Biochemist: The target is bacterial General stress protein 18, with this sequence: MKLQGKKIAIMLDQQYQELEVWYPYYRLKEEGADLALVGPQAGATYGSKLGYPCVSTAAARDVDGGDFDAVLVPGGWCPDFMRRDESMIRFIRQAAEADVVLAAICHGGWMLCCTDALRGKRATSFLAIRHDMMNAGCDWVDRECVVDGKLITARKPDDLPAWTRAIIDALA

The starting design is a 72-residue minibinder: MKYTKLELLEMLENPETANKAVLYMRGVSKTLETALELRDYYAQYAEDHGSSAAAFLAEEALERARDKFGYQ

Folding the sequences together gives this model.
């Protein structure tokens, strides 16, 4: 399996986009990766946009973002809750400082704005947050998936196959 | 409606009520006309106030119009 022995964190909070969590979760698990669902609290239930429950496997305060091979940030409204939480911000900053693969989709780019990872990079996001991304230092482009080094970004659920394929390619 | 359009917007800002707000808004969109009226309300509110939350709800209402009523 292409990702055997890889550790991947998916960040999680209330109002997550269900496809942007569950599609990569199972697609990467199929490739043999170990998935962690990292939220503000461990073992807590977070609801998707449509009400589907997701139980976190770890609390951000209890793990180091730099200990993962990749950190993924889904969209929905959940990144707005994440960026209010110091433990979630610390977690993604740890991953950025350790030069871990950082992948964000949709509004997930708001968490990248909490780090230095966007400076001088090409990236994309949900259209509405493009100015936040640019103010954090990226060259924002309207493409389904943008790979710039270890930074992998996409815009919306239709981009999930390209985004997830890029993540697999970066880690395999 | 049980919640006003402004109440739904306030509810989205609170993690304890955000999921309820989105589900409620989608649930009250029983016709294409209602879904688009909500989209137009929140899009205008977002423009008038620079509100990311209202922009998000406008997009949710548009997605409802597409998912349920086949809006292009």
């Amino acid at each position: 399996m292409k990702l055997q022995g890889k550790k991947i964190a998916i960040m999680l909070d209330q109002q997550y986009q269900e496809l942007e969590v569950w599609y990569p979760y199972y697609r990467l698990k199929e490739e043999g990766a170990d998935l962690a669902l990292v939220g503000p609290q461990a073992g807590a239930t977070y609801g998707s946009k449509l009400g589907y429950p997701c139980v976190s496997t770890a609390a951000a305060r209890d793990v180091d973002g730099g200990d993962f091979d990749a950190v993924l940030v889904p969209g929905g409204w959940c990144p707005d809750f994440m960026r209010r939480d110091e433990s979630m911000i610390r977690f993604i900053r740890q991953a950025a400082e350790a030069d871990v693969v950082l992948a964000a989709i949709c509004h997930g780019g708001w968490m990248l704005c909490c780090t230095d990872a966007l400076r001088g990079k090409r990236a994309t996001s949900f259209l509405a947050i493009r100015h936040d991304m640019m103010n954090a230092g990226c060259d924002w482009v309207d493409r389904e998936c943008v790979v710039d080094g270890k930074l992998i970004t996409a815009r919306k659920p239709d981009d999930l196959p390209a985004w997830t394929r890029a993540i697999i390619d970066a880690l395999a | 409606m049980k919640y006003t359009k402004l109440e739904l917007l306030e509810m989205l800002e609170n993690p304890e009520t955000a999921n309820k707000a989105v589900l409620y808004m989608r649930g009250v969109s029983k016709t294409l006309e209602t879904a688009l009226e909500l989209r137009d309300y929140y899009a205008q509110y977002a423009e008038d106030h620079g509100s990311s939350a209202a922009a998000f709800l406008a997009e949710e209402a548009l997605e409802r119009a597409r998912d349920k009523f086949g809006y292009q």

Where do they meet?

Structural biologist: All the structures and binding outcomes here are computed, not measured. The target offers an aromatic surface, with Trp77, Phe81 and Trp110, and loops carrying Gln14, Gln15, Lys49 and Leu50. The binder meets these with helices 1, 2 and 4 and the loop after helix 1. Each step is compared with the parent sequence, meaning the best design so far.

Biochemist: What does A18V/N19L do in helix 2?

Structural biologist: Computed binding goes down sharply. In the parent sequence, Ala18 rests against target Phe81, while Asn19 hydrogen-bonds to target Gln14 and Gln15. The variant has no reliable placement, so I can only infer that valine crowds the aromatic ring or that leucine's lack of polar groups is costly.

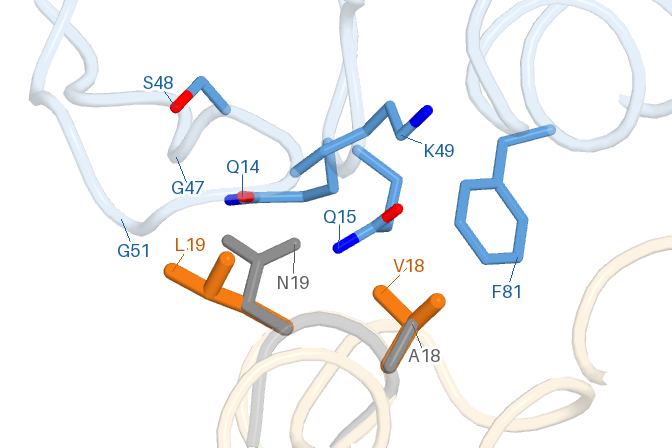
A18V/N19L is overlaid on the parent pose near target Gln14, Gln15 and Phe81, with old side chains gray, new ones orange and target residues blue. Each close-up shows one of several predicted models, with close polar atoms joined by dashes; the description keeps to bonds found in a majority of the models.

Biochemist: And A18L/N19S, at the same positions?

Structural biologist: This is also expected to be a far weaker binder, and its pose is uncertain. Serine is polar but may be too short to replace asparagine's bonds, and leucine may not fit where alanine does. Either could be responsible.

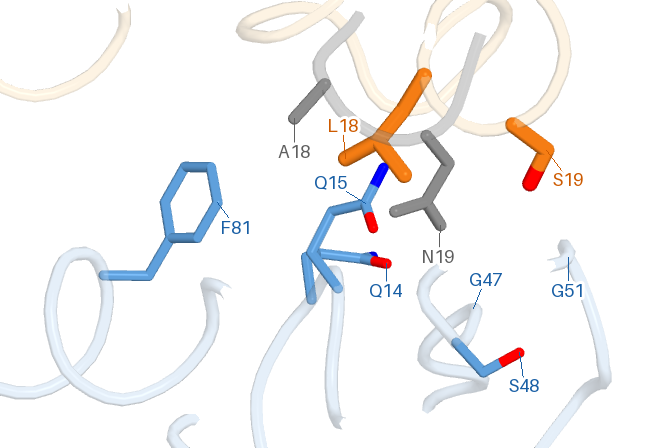
A18L/N19S is shown with target Gln14, Gln15 and Phe81.

Biochemist: How about N14Y/A53D?

Structural biologist: It is predicted to be very damaging. The binder's loop residue Asn14 only grazes target Phe81, whereas Ala53 in helix 4 lies against target Trp77. No dependable complex emerges, but pressing a carboxylate against that ring would plausibly strip away its water without compensation.

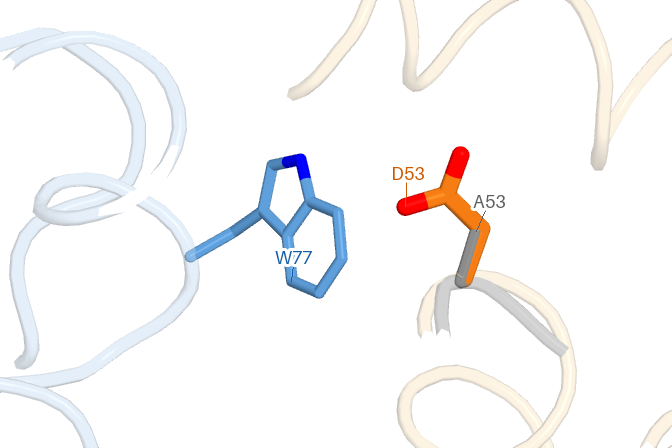
A53D is overlaid on the parent pose beside target Trp77.

Biochemist: What happens with N19T/S52Y?

Structural biologist: Predicted affinity increases greatly, and this becomes the parent sequence. Thr19 gives up asparagine's bond to target Gln14, but still bonds to Gln15 and reaches the backbone of target Ser48. Tyr52, like the serine, sits against target Trp77 and Trp110, and it adds a hydrogen bond to Asp132. This step cannot apportion the gain between them.

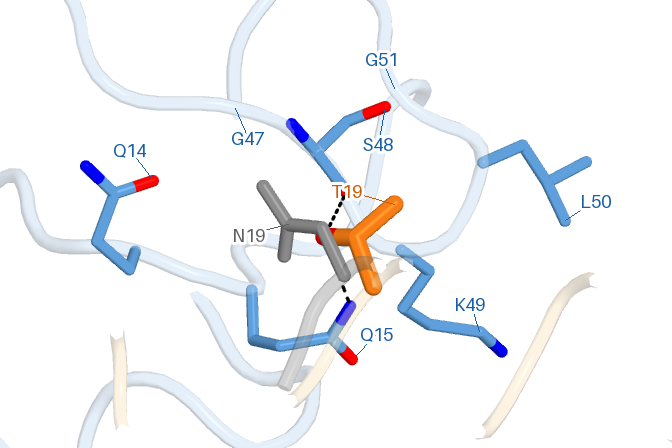
N19T is shown among target Gln14, Gln15 and Ser48.

Biochemist: And V22N alone?

Structural biologist: Computed binding goes down, so valine stays. Binder Val22 only brushes target Gln15, Lys49 and Leu50, while asparagine hydrogen-bonds to Gln15 and the Lys49 backbone. Elsewhere, binder Tyr52 gains packing against target Asp132, but binder Ala18 loses its contact with Phe81. Perhaps the new bonds do not repay that loss here.

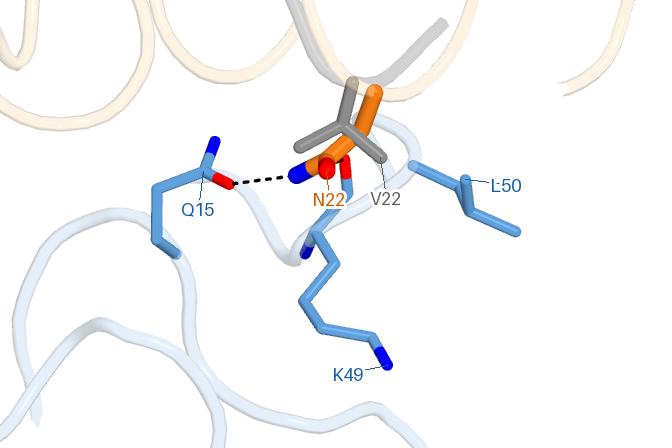
V22N is shown beside target Gln15, Lys49 and Leu50.

Biochemist: What about L12F in helix 1?

Structural biologist: That substitution is predicted to be advantageous and is carried forward. Leu12 contacts target Trp77 through packing and a backbone hydrogen bond. Phe12 lacks that bond but spans both Trp77 and target Gln15. The broader ring probably covers this surface better, even though binder Thr19 loses its bond to target Ser48 and binder Glu59 leaves target Phe126.

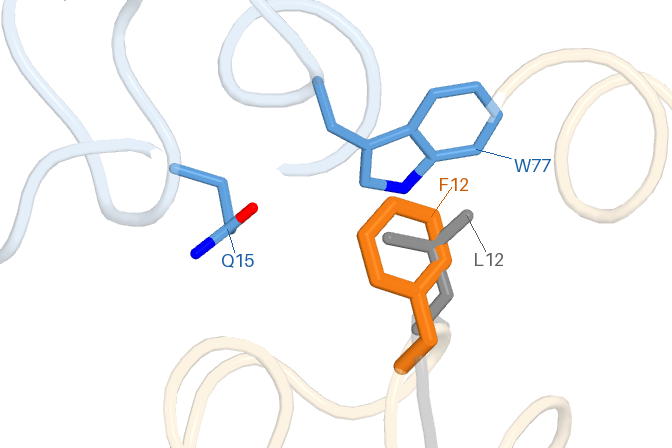
L12F is shown with target Gln15 and Trp77.

Biochemist: How does N14L/A53F fare?

Structural biologist: Predicted affinity decreases steeply, with no trustworthy pose. Binder Asn14 is marginal to the interface, so I suspect the replacement of Ala53, which faces target Trp77. Both aspartate and phenylalanine appear there in much poorer variants, suggesting limited room, though each comes with a change at position 14.

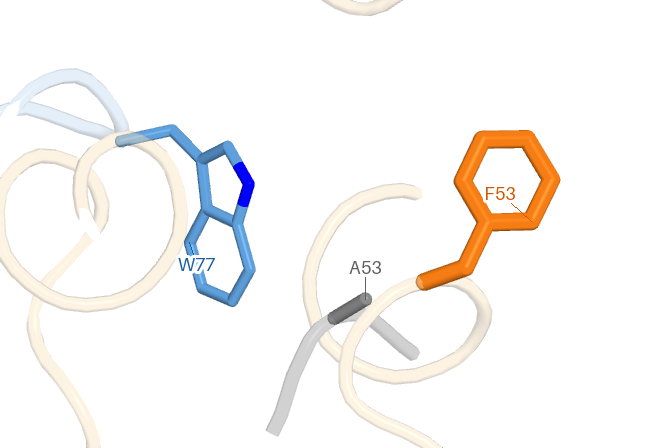
A53F is overlaid on the parent pose next to target Trp77.

Biochemist: And A18E/V22L?

Structural biologist: It is expected to be a much weaker binder. In the parent sequence, Ala18 now nestles against target Gln15 and Phe81, and Val22 lightly touches target Gln15 and Lys49. The new contacts cannot be assigned, but a long, charged glutamate seems ill suited to a spot that a methyl group fills. Leucine may also contribute.

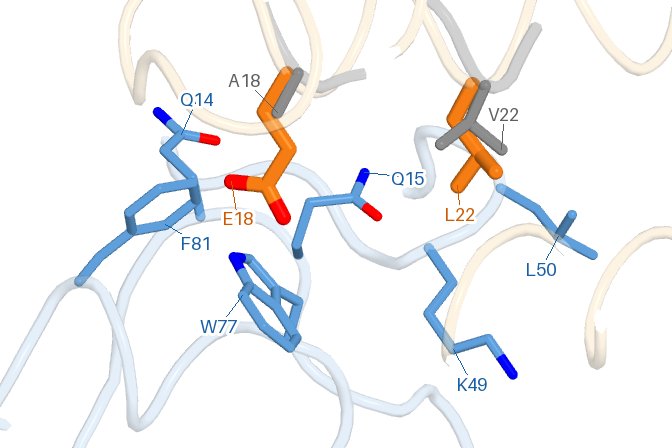
A18E/V22L is overlaid on the parent pose near target Gln15, Lys49 and Phe81.

Biochemist: What does F56L/E60W do in helix 4?

Structural biologist: Computed binding goes far down, and the binder finds no convincing position. Its Phe56 ordinarily fits against target Lys49, Gly76, Trp77 and His107, while its Glu60 forms a salt bridge with Lys49. Leucine offers less surface and tryptophan has no negative charge, so both interactions probably suffer.

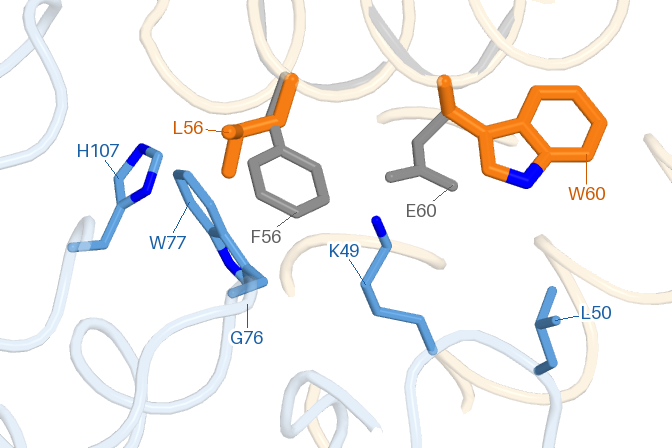
F56L/E60W is overlaid on the parent pose with target Lys49, Gly76, Trp77 and His107.

Biochemist: What about V22N/L62E?

Structural biologist: The pair is predicted to be tolerated, with essentially no change, and the parent sequence stands. Asn22 again replaces valine's glancing contacts with hydrogen bonds to target Gln15 and the Lys49 backbone. Binder position 62 makes no consistent target contact as either residue. Added hydrogen bonds need not help, perhaps because polar groups must give up water to form them.

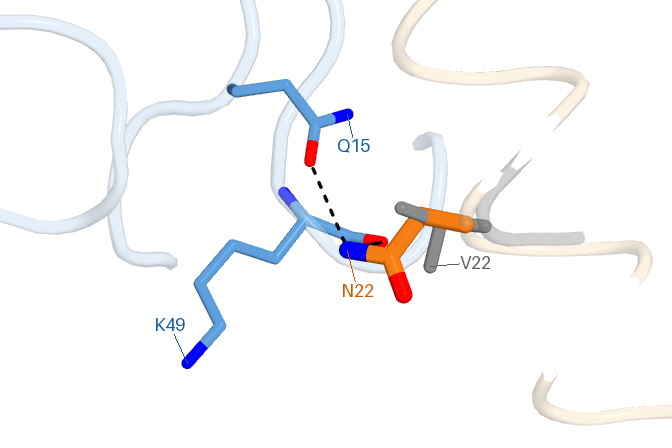
V22N is shown with target Gln15 and Lys49.

Biochemist: And V22N/Y52S?

Structural biologist: Predicted affinity increases, and both substitutions enter the parent sequence. Asn22 hydrogen-bonds to target Gln15, this time without the bond to Lys49. Ser52 keeps contact with target Trp110 but gives up tyrosine's contacts with Trp77 and Asp132. The contacts do not readily explain the gain. Since V22N brings no benefit in either variant containing Tyr52, its value may depend on the surrounding sequence, or serine may be the helpful change.

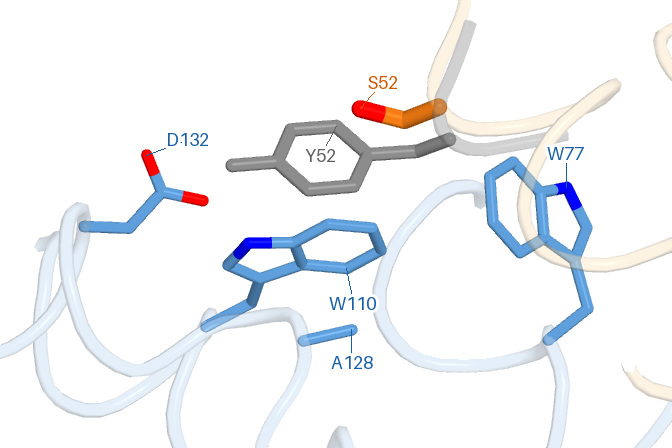
Y52S is shown with target Trp77, Trp110 and Asp132.

Biochemist: How does F56W compare?

Structural biologist: It is expected to be a weaker binder. Tryptophan touches the same target residues as phenylalanine: Lys49, Gly76, Trp77 and His107. However, binder Asn22 switches its hydrogen bond from target Gln15 to the Lys49 backbone. The larger ring may nudge the interface without reaching anything new.

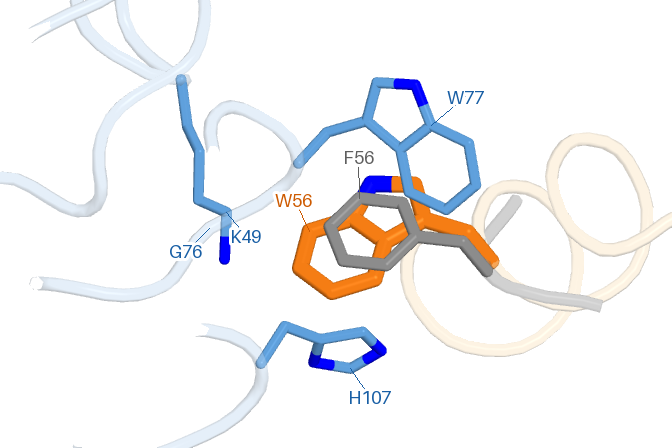
F56W is shown among target Lys49, Gly76, Trp77 and His107.

Biochemist: What follows from F12L/L23Q?

Structural biologist: Computed binding goes down a long way. Leu12 keeps target Trp77 but loses Gln15, and Gln23 merely skims target Leu50 and Gly51, where leucine sits against Leu50. Binder Ser52 regains contact with Trp77, evidently without compensating. The earlier L12F step suggests that losing the ring accounts for some of the drop, and poorer hydrophobic packing at position 23 may add to it.

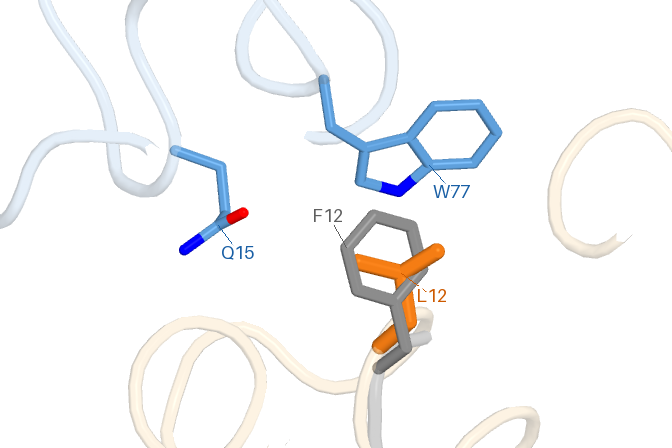
F12L is shown beside target Gln15 and Trp77.

Biochemist: And P15D/A53L?

Structural biologist: That is predicted to be severely damaging, leaving the bound arrangement unresolved. The binder's Pro15 normally lies against target Gln14 and Phe81, so aspartate could loosen the loop while putting charge beside a nonpolar ring. Leucine at binder position 53 may crowd target Trp77.

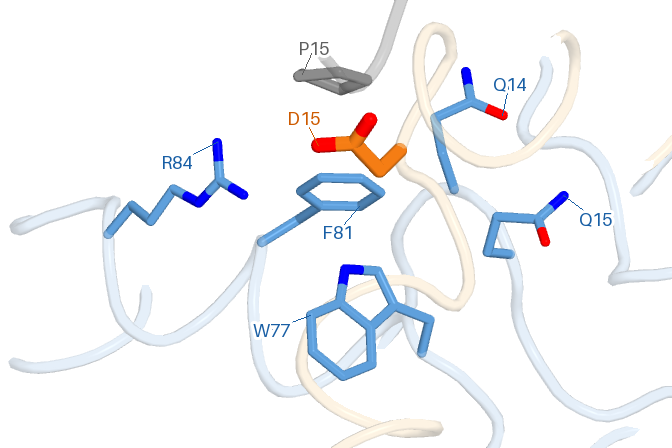
P15D is overlaid on the parent pose near target Gln14 and Phe81.

Biochemist: What about A18H/E60D?

Structural biologist: Predicted affinity decreases markedly. His18 touches target Gln15 but loses alanine's contact with Phe81. Asp60 retains the salt bridge to target Lys49 without glutamate's packing. The whole binder shifts: its Glu13, Pro15 and Thr19 lose interactions with target Arg84, Phe81 and Gln15, respectively. Instead, Thr19 meets target Leu50 and Gly51, and binder Phe12 makes a backbone hydrogen bond to Gln15. Histidine's bulk could drive the displacement, though the pair does not isolate it.

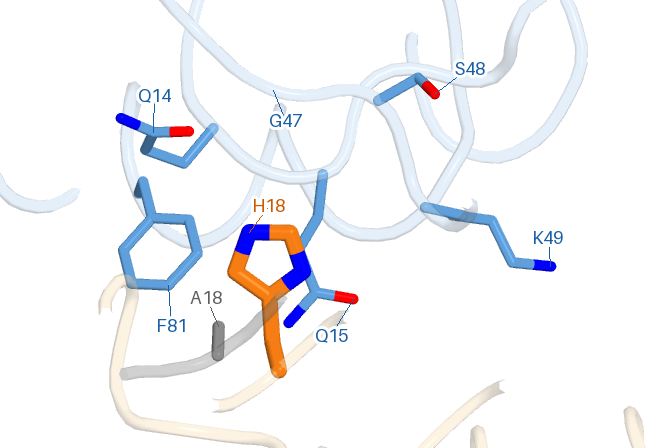
A18H is shown with target Gln14, Gln15 and Phe81.

Biochemist: And F56R/E59K?

Structural biologist: Computed binding goes down heavily, and no credible pose remains. The parent sequence has Phe56 against target Lys49, Gly76, Trp77 and His107, and Glu59 against target Phe126. Arginine sacrifices the aromatic ring and may be repelled by Lys49, while lysine reverses another charge on the same helix.

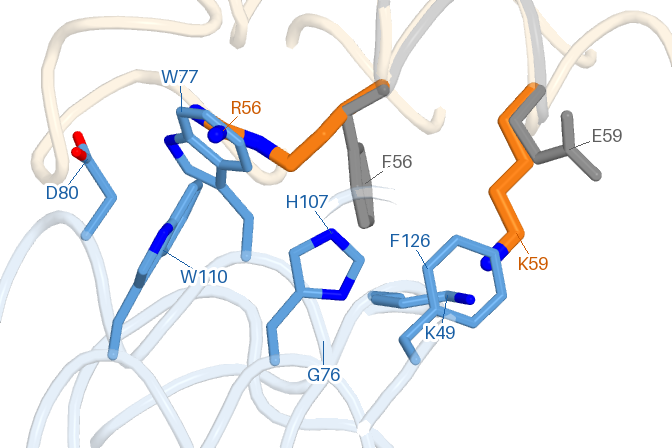
F56R/E59K is overlaid on the parent pose near target Lys49, Trp77 and Phe126.

Biochemist: Which design comes out best overall?

Structural biologist: The one from the V22N/Y52S step. It differs from the start by L12F/N19T/V22N, since position 52 is back to serine. Its interface is confidently modelled, and it is expected to be a far stronger binder than the starting design.

Its sequence is: MKYTKLELLEMFENPETATKANLYMRGVSKTLETALELRDYYAQYAEDHGSSAAAFLAEEALERARDKFGYQ

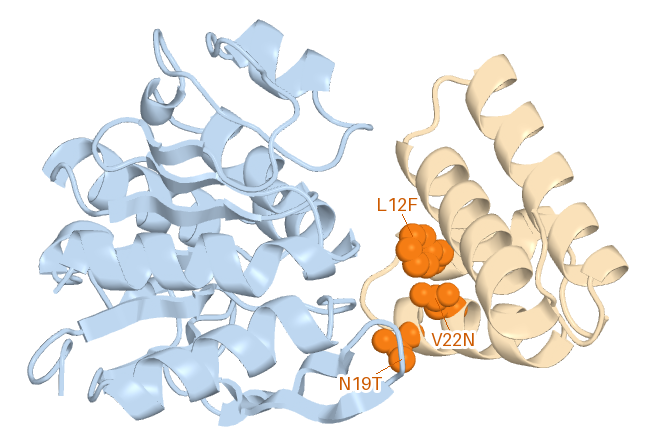
The final complex shows the target in pale blue and the binder in pale orange, with the L12F/N19T/V22N side chains as orange spheres.

Biochemist: So what does this target want from a binder?

Structural biologist: The predictions favor phenylalanine at binder positions 12 and 56, both against target Trp77. These have the clearest support, as single substitutions rank phenylalanine above leucine at 12 and above tryptophan at 56. The favored design also offers target Gln15 compact hydrogen-bonding partners, Thr19 and Asn22, although asparagine's value appears to depend on context and it fares best alongside Ser52.

The remaining advice rests on paired substitutions and is less certain. The predictions favor keeping alanine at binder positions 18 and 53, close against target Phe81 and Trp77. They also favor binder Pro15 against Phe81, Leu23 against target Leu50, and Glu60 paired with target Lys49. They argue against bulk or charge at the two alanines, positive charge near Lys49, and assuming that an extra hydrogen bond is worth disturbed packing.